Mutations in an antibody Fv modelled against a Campylobacter DUF2695 protein

Target, a DUF2695 domain-containing protein from Campylobacter (possibly a single domain of it): MPELGDKFMQLFEILDAQLHEHGCDHSLKLTEQILVNLGVKDVLSVLAWLEEQGGYCDCEVMLNVEQKFEYLD

Starting Fv: VH: EVQLVESGGGLVQPGGSLRLSCAASGFTLSDNSIHWVRQAPGQGLEWVAYIYAGNGRTSYADSVKGRFTISADTSKNTAYLQMNSLRAEDTAVYYCARKNKYLTVLGPTGGFAYWGQGTLVTVSS VL: DIQMTQSPSSLSASVGDRVTITCRASQSIRSRLAWYQQKPGKAPKLLIYSASTLQSGVPSRFSGSRSGTDFTLTISSLQPEDFATYYCQQYRSSSRQETFGQGTKVEIK

The predicted pose of the binder on its target:
């Protein structure tokens, strides 16, 4: 999944804003919609990988997964 | 072309009320959040409130909670800021603003790319 | 509640100078930071979002960077039209509020 790095950064930016607007329903609904709209080819594999990283819902993707992509010098 | 136009500013006495309007064109308000940002004379920018018109979710700065109410009328493509119990420190130019979008269908990303020209509210005896 | 501490409050510089403005967040905002330019009598103009992404139409002499909770706006070669006040802004949704820095006035000498 590292080959999706730029799309993951876009995912986190968009998901943060969409959670602000929609809240979390304890699913990956917003995450899935964003990945589809970003043109990710195998969305189901990405969702499975996110769950492996502790992202079982849209909130958890922001809390548990985004930190693994921390941009530092 | 995305445009935001504020109106409804004016002179009002302390304790009074005023309703500002933010008329949107070039996009559908029901799919978007509208924010209000104010700037007191000679001062910096202060975020005031937002509404997501699609479901009515709102948030307010602590300085205006309980006194200001943001709303939207999607049939008129217009957001409103109802300001009650006005104080001298509420004197400011009030802007409405919309977030940047990464792609048309993905919702907002980034900062405020679209701003109105502002409407002046003066709270004075 | 996330506080944004912007510095300096003002600075004077000559055309051609490299100018650096900083913001510090009181807690992590990841890269959810924007920079704005505002000229007298005008609405603010978005320069940078996501800490380092340049808004369309903004000259390439503007750049943004992040190190932890410290954010920097750099103007690589100051031009006469860059006289303005600059603001940072955090927009992390978990705060439920958005917060601006107090501003930095850049004066051309």
């Amino acid at each position: 999944m590292p080959e999706l790095g730029d799309k993951f950064m876009q995912l986190f930016e968009i998901l943060d804003a969409q959670l602000h607007e929609h809240g979390c329903d304890h699913s990956l609904k917003l995450t899935e919609q964003i990945l589809v709209n970003l043109g990710v080819k195998d969305v189901l594999s990405v969702l499975a990988w996110l769950e492996e990283q502790g992202g079982y819902c849209d909130c958890e993707v922001m809390l548990n997964v985004e930190q693994k992509f921390e941009y530092l010098d | 072309e995305v445009q935001l136009v504020e109106s409804g500013g004016g002179l009002v006495q302390p304790g009074g009320s005023l309703r500002l309007s933010c008329a949107a064109s070039g996009f559908t308000l029901s799919d978007n959040s509208i924010h209000w940002v104010r700037q007191a004379p000679g001062q910096g920018l202060e975020w005031v409130a937002y509404i997501y018109a699609g479901n009515g979710r709102t948030s307010y700065a602590d300085s205006v909670k309980g006194r200001f109410t943001i709303s939207a009328d999607t049939s008129k493509n217009t957001a409103y800021l109802q300001m009650n119990s006005l104080r001298a420190e509420d004197t400011a130019v009030y802007y409405c603003a919309r977030k940047n979008k990464y792609l048309t269908v993905l919702g907002p990303t980034g900062g405020f790319a679209y701003w109105g020209q502002g409407t002046l509210v003066t709270v004075s005896s | 509640d996330i506080q944004m501490t912007q510095s300096p409050s003002s600075l004077s510089a000559s055309v051609g100078d490299r100018v650096t403005i900083t913001c510090r967040a009181s807690q992590s905002i990841r890269s959810r930071l924007a920079w704005y330019q505002q000229k007298p009598g005008k609405a603010p103009k978005l320069l940078i979002y996501s800490a380092s992404t340049l808004q369309s139409g903004v000259p390439s002499r503007f750049s943004g960077s992040r190190s932890g909770t410290d954010f920097t706006l750099t103007i690589s070669s100051l031009q006469p039209e860059d006289f303005a006040t600059y603001y940072c802004q955090q927009y992390r949704s978990s705060s439920r509020q958005e917060t601006f820095g107090q501003g930095t006035k850049v004066e051309i000498k």

Every structure and binding effect below was predicted by computer, and none was measured. Numbering runs sequentially along each chain, without an antibody numbering scheme. Binder residues are marked VH or VL, and unmarked residues belong to the target.

The site centred on a helical stretch from Glu13 to His22, with the acidic Glu66 and Glu70 to one side. In the starting model, CDR-H2 engaged His20, Glu21 and His22, while CDR-H3 lay over Ile14 and Ala17. The VL loops met Glu13, Asp16, His20 and Glu66. Each mutant was built on the best design so far, the incumbent, and compared with it.

Mutant 1. The form carrying VH P108L and VL S95P was predicted to grip the target less tightly. VH Pro108 in CDR-H3 had rested against Ala17 and Glu21, whereas VL Ser95 in CDR-L3 had made no lasting contact. The mutant could not be placed reliably on the target. Removing one proline and adding another may have reshaped both loops.

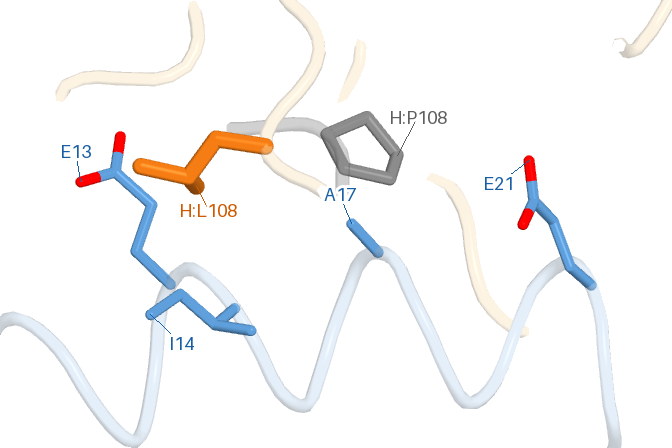
VH P108L, with the old side chain in gray, the new one in orange, and target Glu13, Ile14, Ala17 and Glu21 in blue. Each close-up shows one of several predicted models, with close polar atoms joined by dashes; only those that persist from model to model count as bonds in the text.

Mutant 2. After VH Y102P and L106Q, predicted binding was reduced. VH Tyr102 had hydrogen-bonded to Gln10 and lain against Ile14 and Leu38, and VH Leu106 had touched Ile14 and Asn37. No dependable pose emerged. Proline and glutamine probably covered this largely nonpolar patch less well.

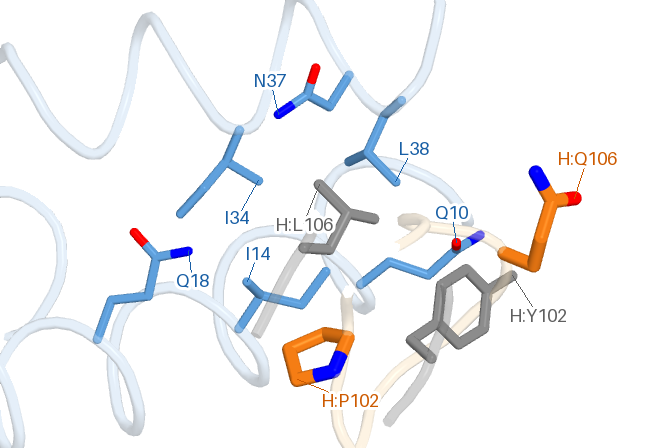
VH Y102P and L106Q overlaid on the earlier pose, near Gln10, Ile14, Asn37 and Leu38.

Mutant 3. VH L106H with VL R32G likely made a looser binder than the incumbent, according to the model. VL Arg32 in CDR-L1 had formed salt bridges to Asp16 and Glu66, which glycine cannot do, and histidine made VH position 106 more polar beside Ile14. Either could have mattered, and the mutant's binding mode was unresolved.

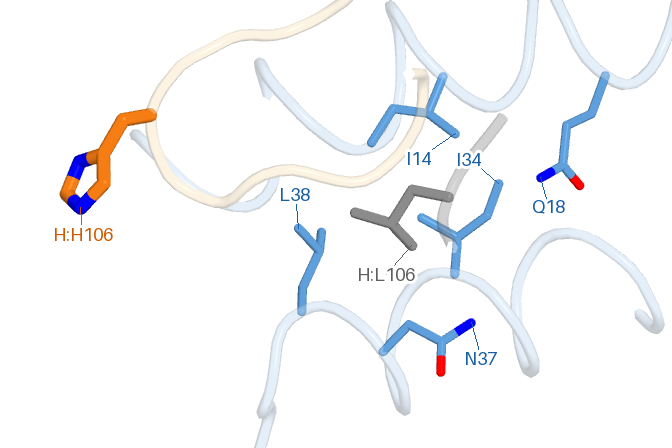
VH L106H overlaid on the earlier pose, near Ile14, Gln18 and Asn37.

Mutant 4. With VH N55P and Y102W, the complex was expected to be less stable. VH Asn55 in CDR-H2 had hydrogen-bonded to the Glu21 backbone, a role proline cannot fill. Tryptophan kept VH position 102 aromatic but added bulk where tyrosine had met Gln10. Without a trustworthy pose, both explanations remained guesses.

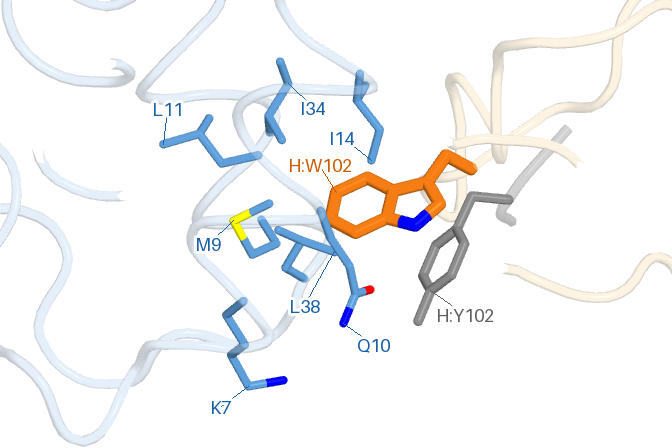
VH Y102W overlaid on the earlier pose, near Gln10, Ile14 and Leu38.

Mutant 5. The form with VH Y52F, VL Y91L and VL S93V was predicted to hold the target less tightly. VH Tyr52 had leaned on Glu21 and His22, VL Tyr91 had grazed Glu13 and Asp16, and VL Ser93 had hydrogen-bonded to Asp16. Each mutation removed a hydroxyl. The loss beside Asp16 was a plausible cause, though the mutant's placement was uncertain.

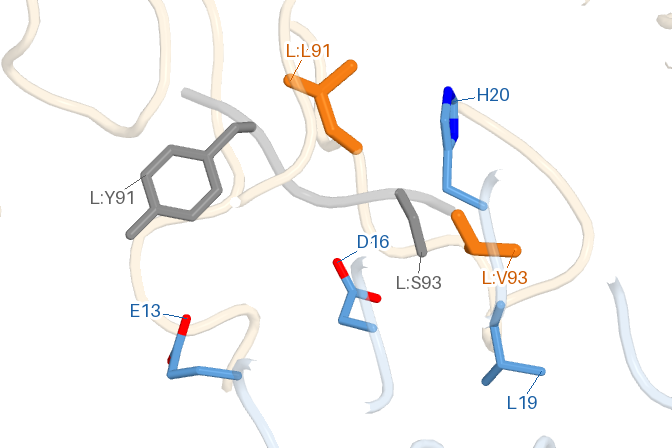
VL Y91L and S93V with Glu13, Asp16, Leu19 and His20.

Mutant 6. Computed binding fell after VH Y50R and R57K. VH Tyr50 had packed against His20 and hydrogen-bonded to it, while VH Arg57 had bonded to the backbone of His20 and Glu21. No convincing pose resulted. Extra positive charge near Glu21 perhaps could not replace the ring and guanidinium that had fitted there.

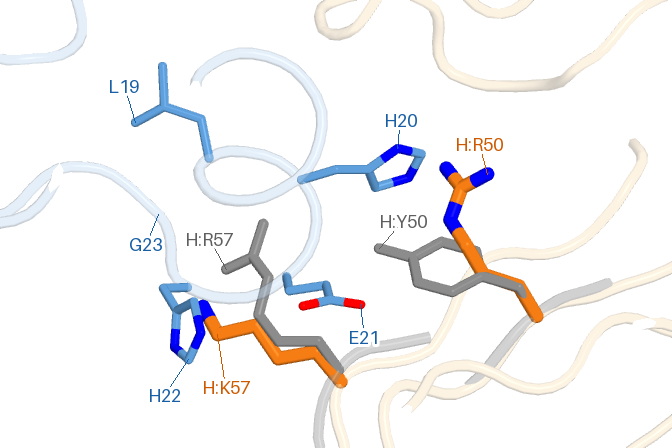
VH Y50R and R57K overlaid on the earlier pose, near His20, Glu21 and His22.

Mutant 7. VL R32Y with E98N was predicted to give a looser binder than the incumbent. Tyrosine could not reproduce the salt bridges of VL Arg32 and may have been awkward beside Asp16. VL Glu98 in CDR-L3 had only brushed His20. The model settled on no clear arrangement.

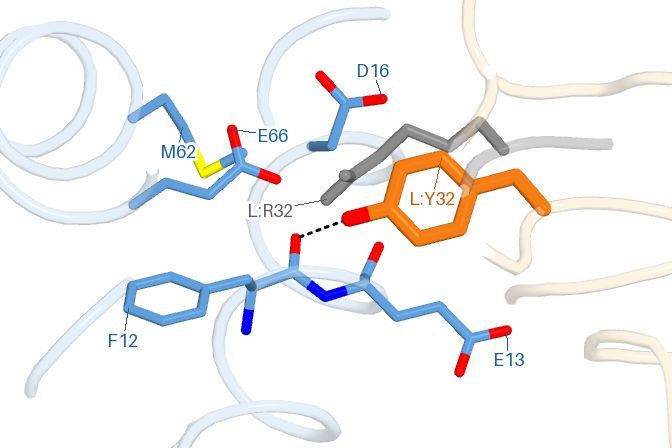
VL R32Y with Phe12, Glu13, Asp16 and Glu66.

Mutant 8. Given VH N32R, VL S31R and VL E98H, the complex was modelled as less stable. The original residues had only skimmed Glu21, Glu13 and His20, respectively. Making the binder more positive might have been expected to suit this acidic site, but no reliable pose appeared, and the old contacts did not explain why.

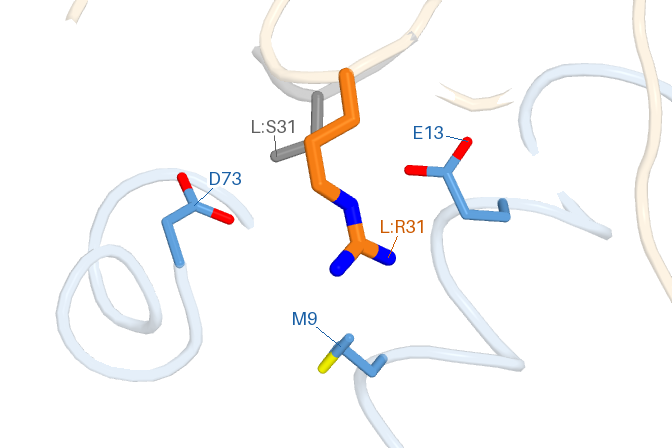
VL S31R with Met9, Glu13 and Asp73.

Mutant 9. The VL E98Y form was predicted to grip the target less tightly. This lone mutation put an aromatic ring where glutamate had made only glancing contact with His20. The mutant's position on the target was uncertain, and the cause was unclear.

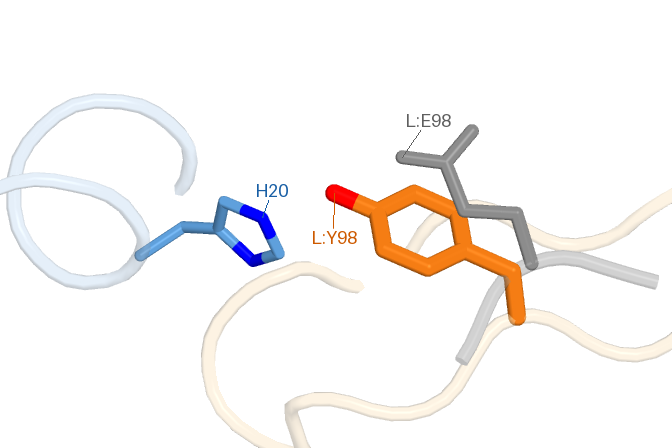
VL E98Y beside His20.

Mutant 10. After VL S31R and R32N, predicted binding improved, and this mutant became the incumbent. VL Arg31, like the serine before it, only grazed Glu13. VL Asn32 gave up the arginine's salt bridges and its bond to the Phe12 backbone, and simply hydrogen-bonded to Asp16. The pose shifted: VH His35 gained a hydrogen bond to Glu21, VH Tyr50 moved its packing from His20 to Glu21, and VH Asn55 switched to the His22 backbone. A compact polar residue may have allowed this reseating while still satisfying Asp16, although neither mutation was tested alone.

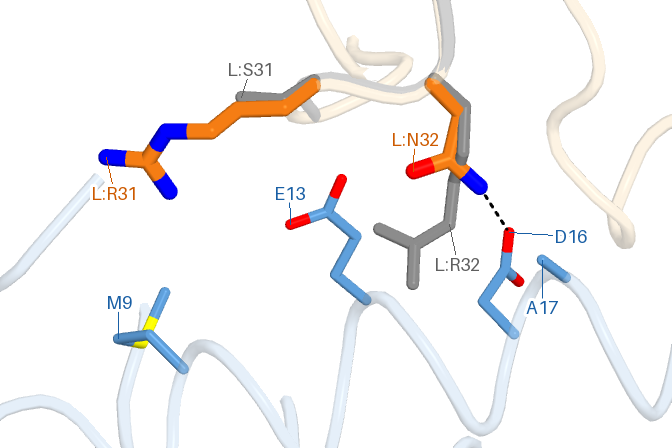
VL S31R and R32N near Glu13, Asp16 and Ala17, with the old binder overlaid on the new pose.

Mutant 11. VH Y52R with VL R31N likely made a much looser binder than the incumbent, by prediction. VH Tyr52 had lain against His22, while VL Arg31 had scarcely reached Glu13. No credible pose remained. Losing the ring beside His22 seemed the likelier cause, though not an isolated one.

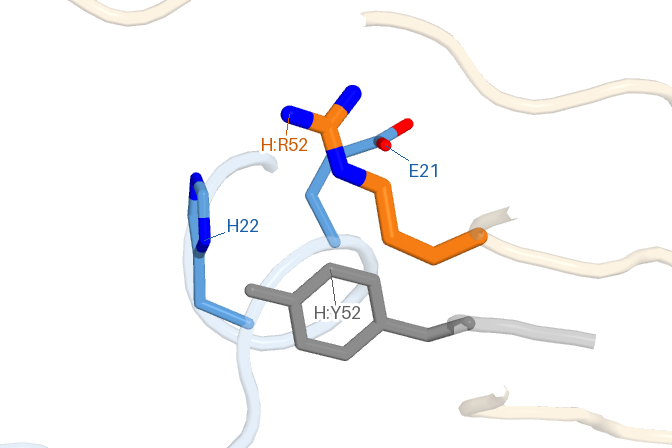
VH Y52R with Glu21 and His22.

Mutant 12. With VH K101S and VL R30K, the complex was expected to be more stable, and both were carried forward. VH position 101 in CDR-H3 made no persistent contact before or after. VL Arg30 had packed against Glu66 and paired with Glu66 and Asp73, whereas lysine paired with Glu70 and Asp73. Both suited the acidic patch, so the contacts left the gain unexplained.

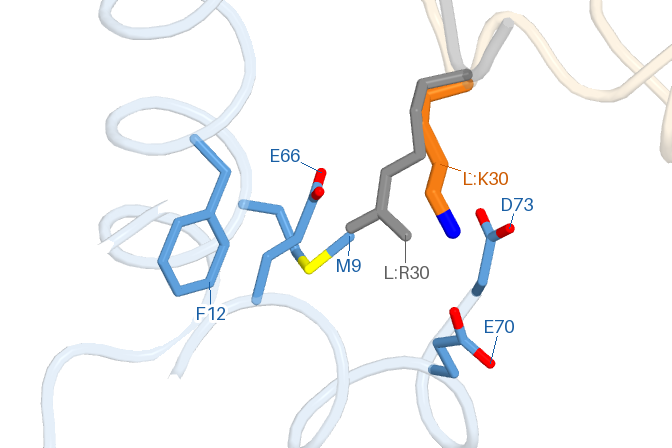
VL R30K with Glu66, Glu70 and Asp73.

Mutant 13. The VL K30R and R31H form was predicted to hold the target less tightly and was set aside. VL Arg30 returned to Glu66, kept the salt bridge to Asp73 and packed against both. VL His31 lay closer against Glu13 but gave up a full positive charge. The added packing did not pay, perhaps because that charge or the link to Glu70 mattered more.

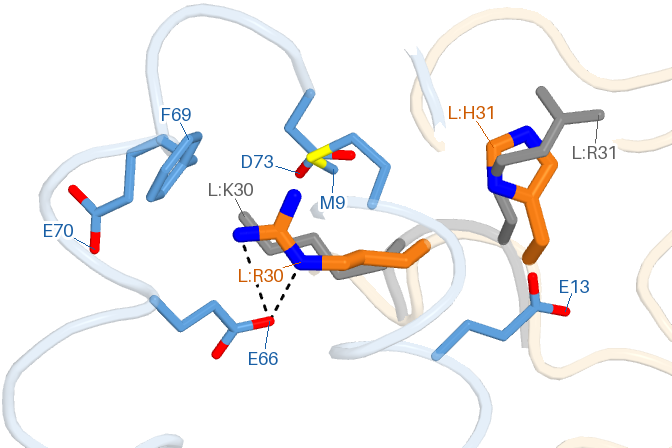
VL K30R and R31H with Glu13, Glu66, Glu70 and Asp73.

Mutant 14. Computed binding rose after VL E98Y, which was retained. In the incumbent, VL Glu98 had come to hydrogen-bond and pack with His20, but sat near the like-charged Glu21. Tyrosine kept the His20 contacts and presumably relieved the repulsion. The pose shifted again, with VH Tyr52, Asn55 and Arg57 gaining contacts to Glu21 as VH His35 and Tyr50 lost theirs. The same mutation had lost in mutant 9, when the position was peripheral, so its value depended on the rest of the design.

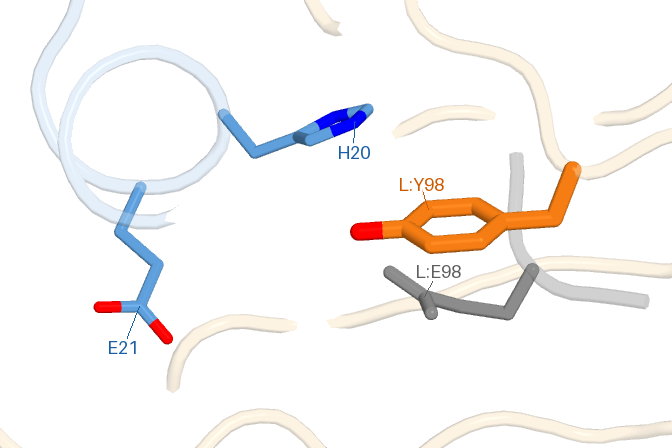
VL E98Y with His20 and Glu21.

Mutant 15. VH K99G, VH N100I and VL R96P were predicted to make a much tighter binder than the incumbent, and all were kept. VH Asn100 had made no lasting contact, but isoleucine packed against Ala17, Gln18 and Glu21, and its backbone hydrogen-bonded to Glu21 and His22. VH Gly99 only brushed Glu21, where lysine had brushed Ala17 and His20, and VL position 96 stayed at the fringe of His20. In the shifted pose, VH His35 and Tyr50 regained Glu21 at the expense of VH Tyr52, Asn55 and Arg57. Glycine may have let CDR-H3 settle with isoleucine against the helix, but the credit belonged to the set.

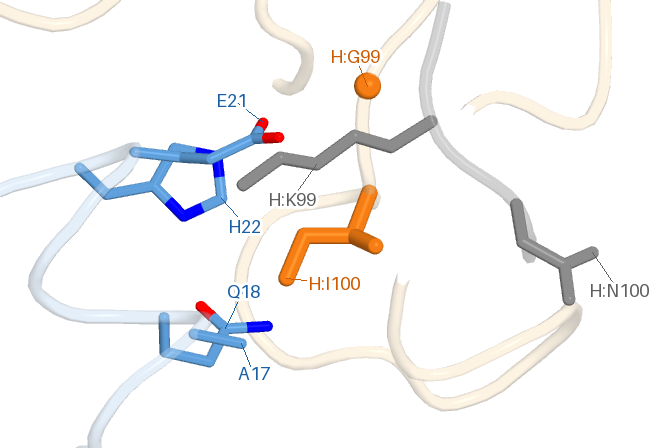
VH K99G and N100I near Ala17, Gln18, Glu21 and His22, with the old binder overlaid on the new pose.

Mutant 16. With VH Y50K, Y102S and L103Y, the complex was expected to be much less stable. VH Lys50 kept the bonds to the His20 and Glu21 backbone but lost the packing on Glu21. VH Tyr102 had by now lain against His22 and Leu30, whereas serine merely grazed Gln18. VH Tyr103 hydrogen-bonded to Lys29 and still touched Leu30, but lacked leucine's packing on Lys29 and Gln33. VH Arg57 also lost its hold on Leu19, His20 and His22. New hydrogen bonds elsewhere apparently could not offset these losses.

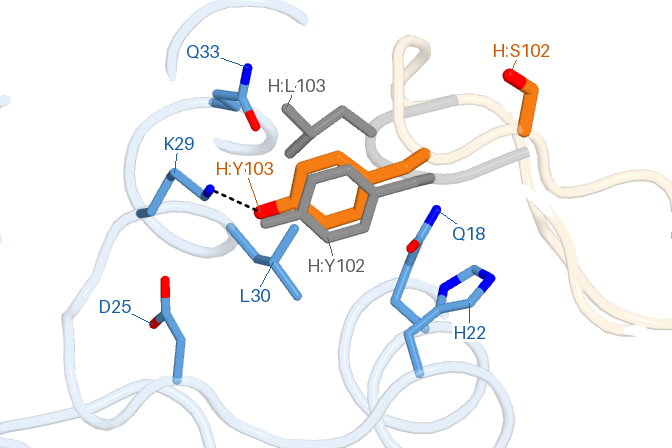
VH Y102S and L103Y with Gln18, His22, Lys29, Leu30 and Gln33.

Mutant 15 was the best overall, with a confidently modelled interface and far stronger predicted binding than the start. It carried VH K99G, N100I and K101S, and VL R30K, S31R, R32N, R96P and E98Y.

Final Fv: VH: EVQLVESGGGLVQPGGSLRLSCAASGFTLSDNSIHWVRQAPGQGLEWVAYIYAGNGRTSYADSVKGRFTISADTSKNTAYLQMNSLRAEDTAVYYCARGISYLTVLGPTGGFAYWGQGTLVTVSS VL: DIQMTQSPSSLSASVGDRVTITCRASQSIKRNLAWYQQKPGKAPKLLIYSASTLQSGVPSRFSGSRSGTDFTLTISSLQPEDFATYYCQQYRSSSPQYTFGQGTKVEIK

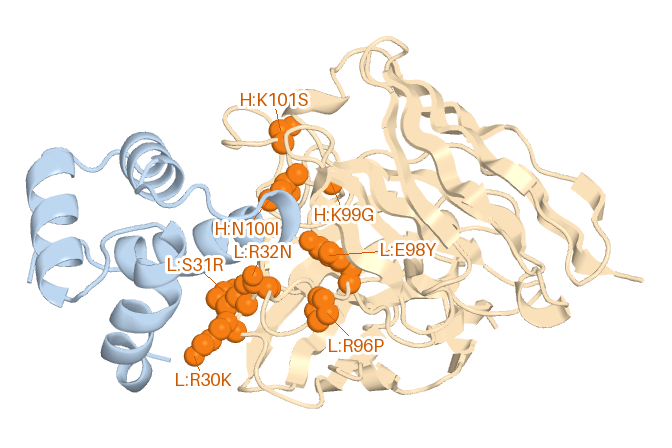
The final complex, with the target in pale blue, the binder in pale orange and side chains that differ from the start as orange spheres.

The predictions favored a binder that enclosed His20, Glu21 and His22 with aromatic rings and hydrogen bonds, many to the target's backbone. VH Tyr50, VH Tyr52 and VL Tyr98 supplied the rings, supported by the polar VH Ser33, His35, Asn55 and Arg57. CDR-H3 was best with hydrophobic bulk: VH Ile100 against Ala17 and Gln18, and VH Tyr102 and Leu103 around Leu30. Asp16 suited the small polar VL Asn32 and Ser93, while positive VL Lys30, Arg66 and Arg92 matched the acidic flank of Glu66, Glu70 and Asp73.

The predictions disfavored an acidic side chain close to Glu21, and mutants that traded the CDR-H2 tyrosines for basic residues or stripped bulk from VH position 102. Added positive charge was no dependable route to this acidic target. Most of these preferences came from combined mutations, and a substitution rejected in one pose could be worth retesting in another.